A glutamate on an exposed strand is the most distinctive residue of this site on IMP dehydrogenase from Acetobacteraceae: the starting design, a 73-residue minibinder, surrounds it with aromatic, polar and charged side chains. Every structure here, like every gain, loss or tie, is a computed estimate rather than a measurement.

Target sequence: MSSHVFHILAQKGSAVITVQANDPIVRVATTLAQHNIGGAPVLGPDGQLIGLVSEREIVRALSEHSTNISTLTAKDIMAKNISTATPDDSIYDIACRMTYSRNRHVPVLENGKLVGLVSIGDIVKLRAENAEQEARELQDYVTGSDHAAVQPPNETPSMQCEVKQS

Starting binder sequence: SNYEEFEIEGEDFSITVFRNKKAGRVYLFAREGDIYYNFAFIKKKNPEIYKKAKEILSKYPEALEVFEKWLSQ

Here is the predicted structure of the unmutated complex.
């Protein structure tokens, strides 16, 4: 039942588009648009994660610095102190964090190294795949077997990350 | 330590093979221009992603050798 961040990383195998700390905002915006993505990790000179830049940061920069926008870089506008995950974190915890924060992307670190990026869409896709798997297993149980009297222990239908953690 | 890495870099590319020995996780990070590939592997988890990773690594034989070695362990 419980899925972990590394399950997404192992299934996804996708390109992670990043930007560099000194990239001009025009280049950042172009990168997001060309790759049809809403945000990207910002990497420092040694390739370390230093922040996250999204359409939100660009819009805010335009609002606050409209006459000087051409002088700003990714590091000038990026979100700092961003929440991160590890490969061993529960998908439910990450989904809950995204639900109660306004961050739609969570960088994944292992031993200080950026090993991935998880979006809300990635979590939804994994849940949809798990629901299809569970439905198939239930169909096999109903159609192909005399062991209907046995029920899985602790099975609950649901998206447990939507249980409020206040 | 539980972590090992092998890294090669060029003007427009970077390849890193990174492992966590205790967890049995191997990662491939490949950057070609502006594109950053991140593949996470658990043995026999996803053969299509493995094939895609090997297509990239075919251009980098030293990294491919390390990748295969660490995945087999």
């Amino acid at each position: 039942m419980s899925s972990h961040v590394f399950h997404i990383l192992a299934q996804k195998g996708s390109a992670v588009i990043t930007v560099q700390a000194n990239d001009p905002i025009v280049r950042v915006a172009t990168t997001l648009a060309q790759h049809n993505i809403g945000g990207a990790p910002v990497l420092g000179p040694d390739g370390q994660l230093i922040g996250l830049v999204s359409e939100r940061e660009i819009v805010r920069a335009l609002s606050e610095h409209s006459t000087n926008i051409s002088t700003l870089t990714a590091k000038d506008i990026m979100a700092k102190n961003i929440s991160t995950a590890t490969p061993d974190d529960s998908i439910y915890d990450i989904a809950c964090r995204m639900t109660y924060s306004r961050n739609r992307h969570v960088p994944v670190l292992e031993n200080g190294k950026l090993v991935g990026l998880v979006s809300i869409g990635d979590i939804v896709k994994l849940r949809a795949e798990n629901a299809e798997q569970e439905a198939r297993e239930l169909q096999d149980y109903v159609t192909g077997s005399d062991h209907a009297a046995v029920q899985p222990p602790n099975e609950t239908p649901s998206m447990q990350c939507e249980v409020k953690q206040s | 330590s539980n972590y090992e890495e092998f890294e090669i870099e060029g003007e427009d590319f970077s390849i890193t093979v990174f492992r966590n020995k205790k967890a049995g996780r191997v990662y491939l990070f490949a950057r070609e221009g502006d594109i950053y590939y991140n593949f996470a592997f658990i043995k026999k988890k996803n053969p299509e992603i493995y094939k895609k990773a090997k297509e990239i690594l075919s251009k980098y034989p030293e990294a491919l050798e390390v990748f295969e070695k660490w995945l087999s362990q």

That glutamate, target Glu110, meets binder Tyr3, Phe18, Asn20, Arg25 and Tyr27. Alongside, the binder's fourth strand pairs with the backbone of target Ser14 and Val16. Each variant changes the binder and is compared with the baseline, the best design so far.

What happens with p.Tyr27Val, where the third-strand tyrosine hydrogen-bonds to target Glu110 and rests against Glu110 and Val115? The change is predicted to destabilize the complex and is dropped. No reliable pose emerges, but valine has neither the hydroxyl nor the reach of tyrosine, and either loss could matter.

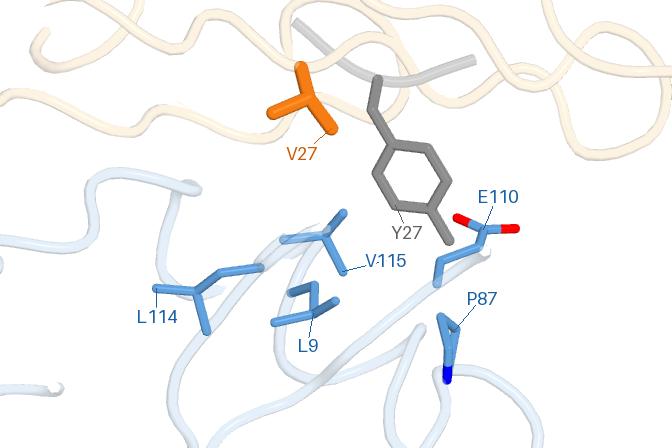
The p.Tyr27Val site, with the old side chain gray, the new one orange, and target Leu9, Pro87, Glu110, Leu114 and Val115 blue. Here and below, any dashes link polar atoms that lie close in one sampled model; some don't hold up in repeat predictions, and the text doesn't count them.

Binder Asp34 lies in a loop with no consistent target contact, so what does p.Asp34Gln do? Predicted binding is essentially unchanged, and the baseline stands. The glutamine grazes target Arg27 and binder Tyr36 gains a hydrogen bond to target Gln20, apparently adding little.

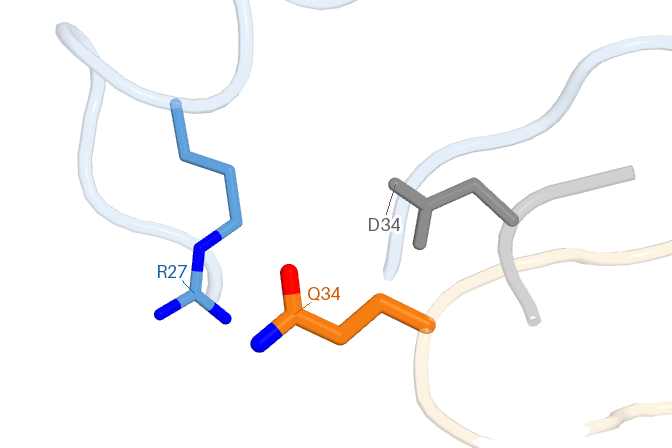
The p.Asp34Gln change beside target Arg27.

How does p.Ile42Lys fare, in a loop where the isoleucine leans on target Phe6? This variant is a better predicted binder and becomes the baseline. Lysine leans on the same ring, as its long hydrocarbon stem allows. A charged tip may suit an exposed loop, but the contacts do not explain the gain.

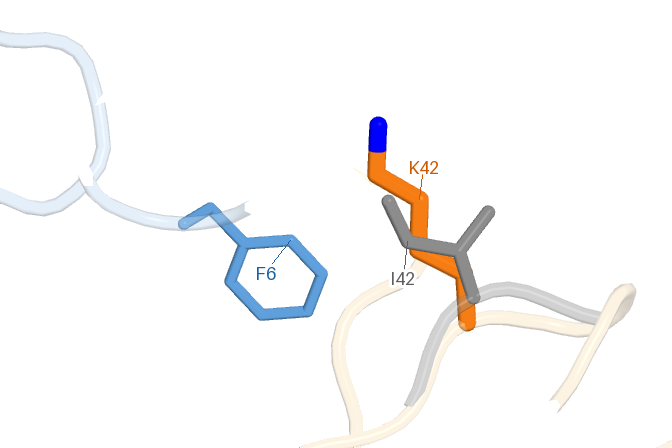
The p.Ile42Lys change beside target Phe6.

Binder Asn38, on the fourth strand, pairs with the backbone of target Ser14, touches Val16 and Val115, and hydrogen-bonds to the Val115 backbone. What follows from p.Asn38Gly? The complex is predicted to be destabilized, so asparagine stays. Glycine retains only the backbone pairing. The missing side-chain contacts probably matter, and glycine's flexibility may also loosen the strand.

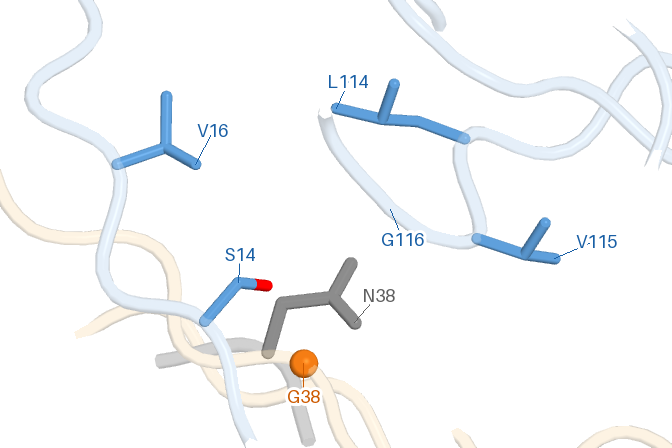
The p.Asn38Gly change with target Ser14, Val16, Leu114, Val115 and Gly116.

On the third strand, binder Arg25 forms salt bridges with target Asp88 and Glu110 and lies against Phe6 and Pro87. What is the effect of p.Arg25Phe? The result is a far poorer predicted binder, which is set aside. Its placement on the target is uncertain. The likely cause is that a neutral ring cannot pair with the acidic side chains.

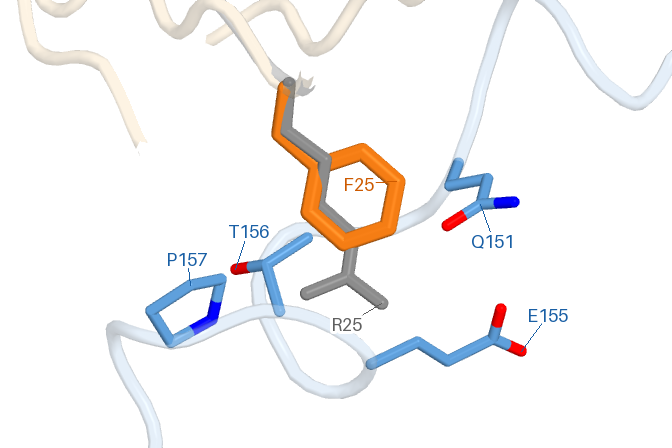
The p.Arg25Phe change, with the old binder laid onto the new pose and target Gln151, Glu155, Thr156 and Pro157 drawn.

What about p.Phe29Ile, which replaces a third-strand ring lying on target Lys113 and Val115? It is predicted to stabilize the complex greatly and joins Lys42 in the baseline. Isoleucine touches only target Lys113, but contacts appear elsewhere: binder Asp34 pairs with the backbone of target Thr18, binder Asn46 hydrogen-bonds to the backbone of target Gln11, and binder Ile49 shifts from target Gly13 to Lys12. Removing the bulky ring plausibly lets the whole binder settle into a better fit.

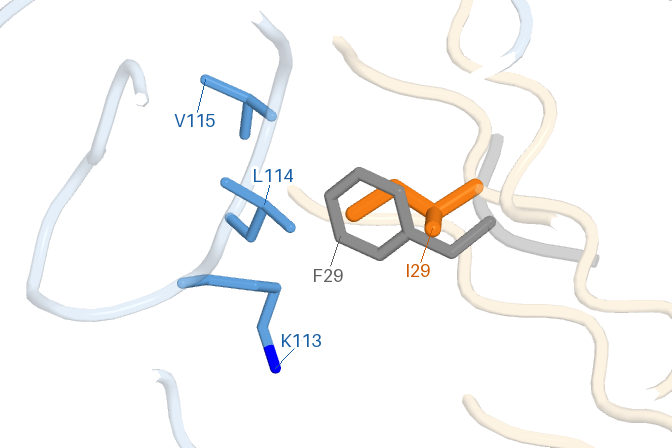
The p.Phe29Ile change with target Lys113, Leu114 and Val115.

Binder Ile35, on the fourth strand, only brushes target Ala15, Val16, Ile17 and His35. How does p.Ile35Gln compare? It gives a poorer predicted binder and is not kept. Glutamine brushes most of the same residues, and binder Asn38 and Ile49 gain contacts, but binder Asp34 loses its backbone bonds to target Thr18. A branched, strand-favoring side chain may help hold this end of the pairing in place.

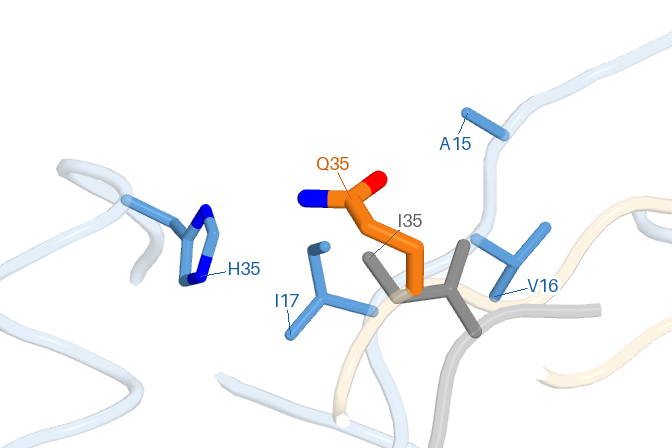
The p.Ile35Gln change with target Ala15, Val16, Ile17 and His35.

What does p.Arg25Phe do on the present baseline, where the arginine still bridges target Asp88 and Glu110 and touches Phe6 and Pro87? Strong destabilization is predicted, and arginine remains. The new ring reaches target Phe6, but the salt bridges vanish, and binder Tyr27 loses both its contact with that phenylalanine and its hydrogen bond to target Glu110. Aromatic packing seems a poor trade for charge pairing.

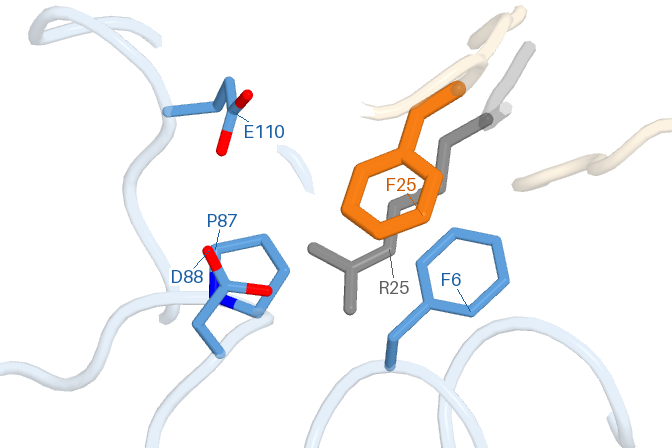
The p.Arg25Phe change with target Phe6, Pro87, Asp88 and Glu110.

And p.Arg25Met, which puts a flexible, uncharged chain in place of the same salt-bridging arginine? This is a much poorer predicted binder, so the baseline holds. Methionine keeps only the contact with target Phe6. Binder Asn38 and Ile49 pick up contacts, while binder Tyr27 parts from target Phe6 and binder Asp34 loses its bonds to target Thr18. Since a ring and a flexible chain both fall short, the missing charged group is the likeliest explanation.

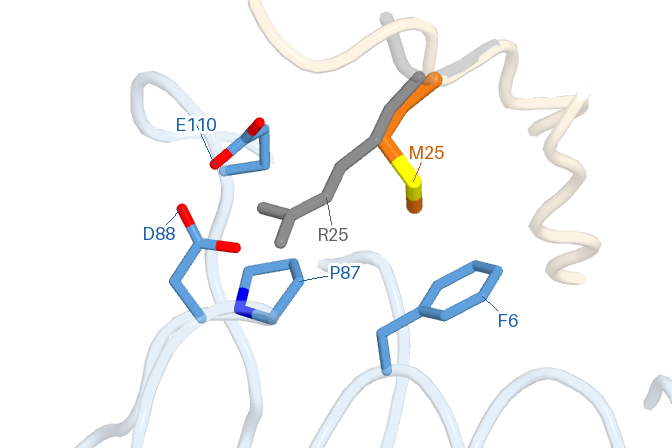
The p.Arg25Met change with target Phe6, Pro87, Asp88 and Glu110.

From a loop, binder Asn46 hydrogen-bonds to the backbone of target Gln11. Where does p.Asn46Ala lead? It is predicted to destabilize the complex severely and is discarded. The binder cannot be placed with confidence, so new contacts are unknown, but a methyl group cannot supply the amide's hydrogen bond, which may account for the loss.

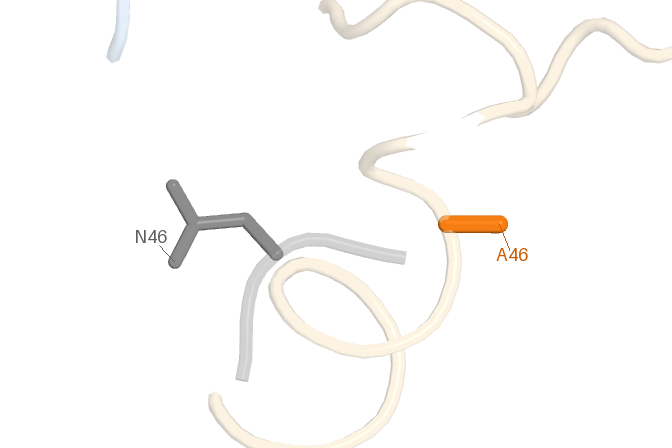
The p.Asn46Ala change, with the old binder laid onto the new pose and no target residue near enough to draw.

What comes of p.Val66Ile, in the binder's second helix, where valine has no lasting contact with the target? The variant is about as good a predicted binder as the baseline, which keeps valine. Isoleucine makes no steady contact either, so the extra carbon is presumably tolerated away from the interface.

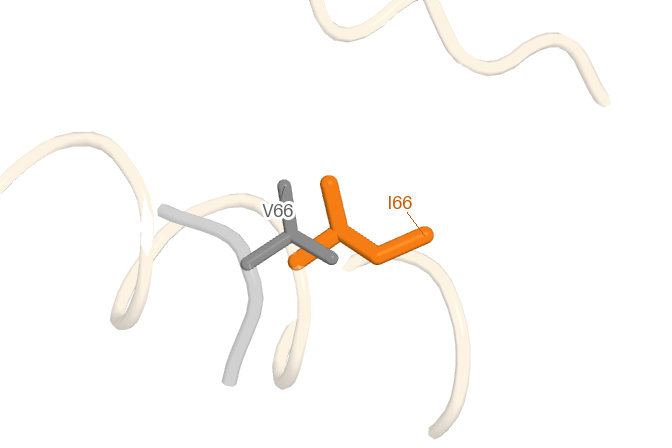
The p.Val66Ile change, with no target residue near enough to draw.

How does the binder respond to p.Asn46Val, which swaps the amide bonded to target Gln11 for a branched hydrocarbon of similar size? It becomes a far poorer predicted binder, and the change is rejected. Valine finds no steady partner, binder Asp34 loses a backbone hydrogen bond to target Thr18, and binder Ile49 leaves target Lys12. Taken with alanine, this suggests that the loop needs asparagine's hydrogen bonding or its backbone preferences, and that size is no substitute.

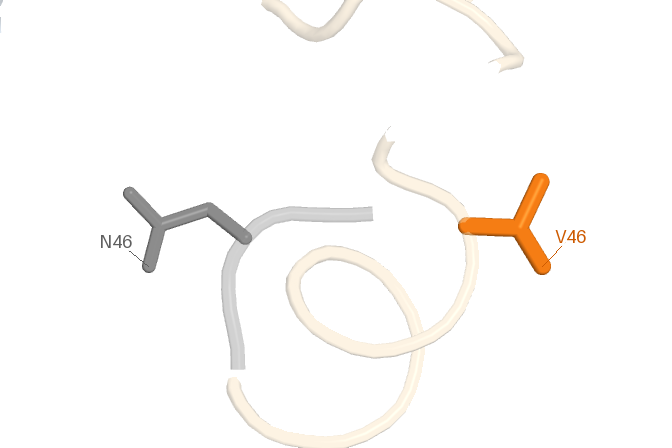
The p.Asn46Val change, with the old binder laid onto the new pose and no target residue within drawing range.

Binder Tyr3, on the first strand, hydrogen-bonds to target Glu110 and lies against Glu110 and Asn111. What does p.Tyr3Trp bring? A large destabilization is predicted, so tyrosine is retained. Tryptophan covers the same residues without the hydrogen bond, while binder Asn20 and Arg25 lose their packing against target Glu110 and Pro87, respectively. The larger ring, lacking a hydroxyl, probably disturbs the cluster around the glutamate.

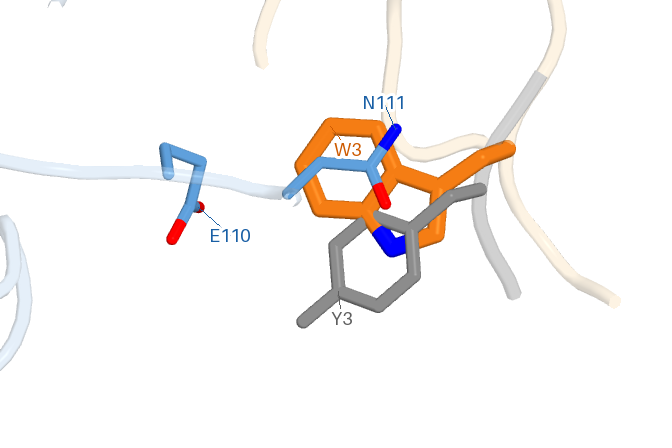
The p.Tyr3Trp change with target Glu110 and Asn111.

On the fourth strand, binder Tyr36 pairs with the backbone of target Val16 and rests on Thr18 and Leu43. What results from p.Tyr36Gln? The change is predicted to stabilize the complex and is carried forward. Glutamine preserves the pairing and adds a hydrogen bond to the backbone of target Leu114, while binder Asp34 gains hydrogen bonds to target Thr31 and His35. These polar contacts appear to outweigh the lost ring packing.

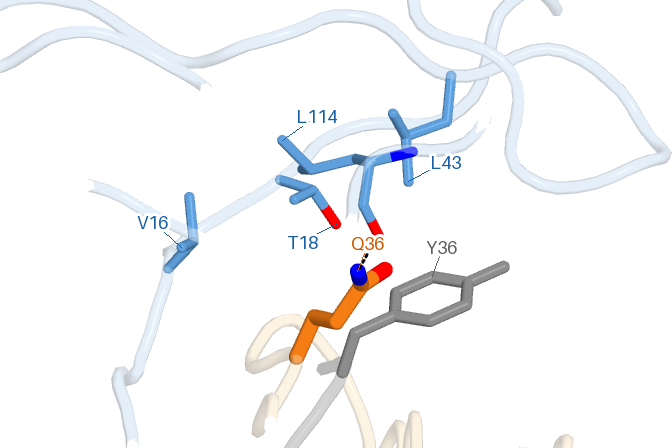
The p.Tyr36Gln change with target Val16, Thr18, Leu43 and Leu114.

How does p.Tyr37Met turn out, one position along the strand, where the ring sits against target Ala15? It makes a poorer predicted binder and is left behind. Methionine only skims target Ser14 and Ala15, and binder Asp34 loses its hydrogen bond to target His35. A broad, rigid ring may cover the small alanine better than a flexible chain does.

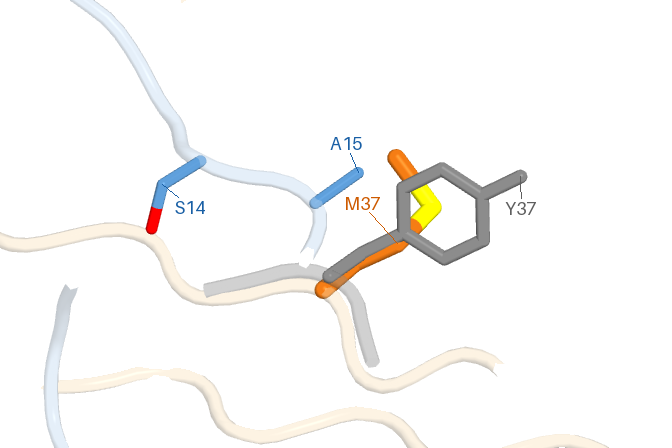
The p.Tyr37Met change with target Ser14 and Ala15.

What happens when p.Ile29Ala shortens the third-strand side chain that touches target Lys113? The predicted effect is neutral, and isoleucine stays. Alanine lightly contacts target Leu114, while binder Arg31 and Ile35 gain packing against target Gln20 and Ala15, respectively. The tie supports the idea that the earlier gain at this position owes more to removing phenylalanine than to isoleucine itself.

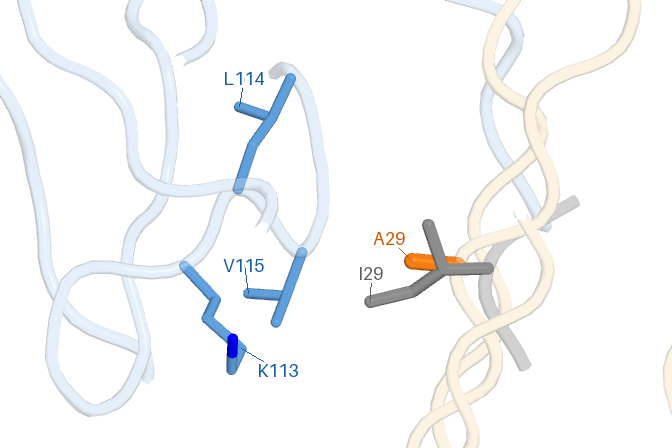
The p.Ile29Ala change with target Lys113, Leu114 and Val115.

The best design of the series combines p.Phe29Ile, p.Tyr36Gln and p.Ile42Lys. It is a far better predicted binder than the start, and its interface is modelled with confidence.

Final binder sequence: SNYEEFEIEGEDFSITVFRNKKAGRVYLIAREGDIQYNFAFKKKKNPEIYKKAKEILSKYPEALEVFEKWLSQ

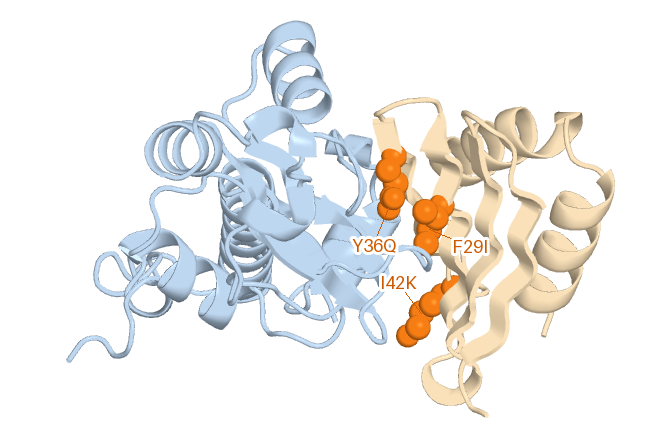
The whole final complex, with the target pale blue, the binder pale orange, and the side chains that differ from the start as orange spheres.

The predictions favor a binder that meets target Asp88 and Glu110 with an arginine at position 25, supported by tyrosines at 3 and 27 that hydrogen-bond to the glutamate. They also favor a strand paired along target Ser14 to Thr18, with branched isoleucine at binder position 35, an aromatic ring at 37, and amides at 36 and 38. In the adjoining binder loop, asparagine at 46 reaches the target backbone, and lysine is preferred to isoleucine at 42. Binder position 29 does best with a small or medium aliphatic side chain.

The things to avoid in the binder, by the same predictions, are a bulky ring at 29, tryptophan at 3, hydrophobic replacements at 25 or 46, and trimming away the polar side chains at 27 or 38.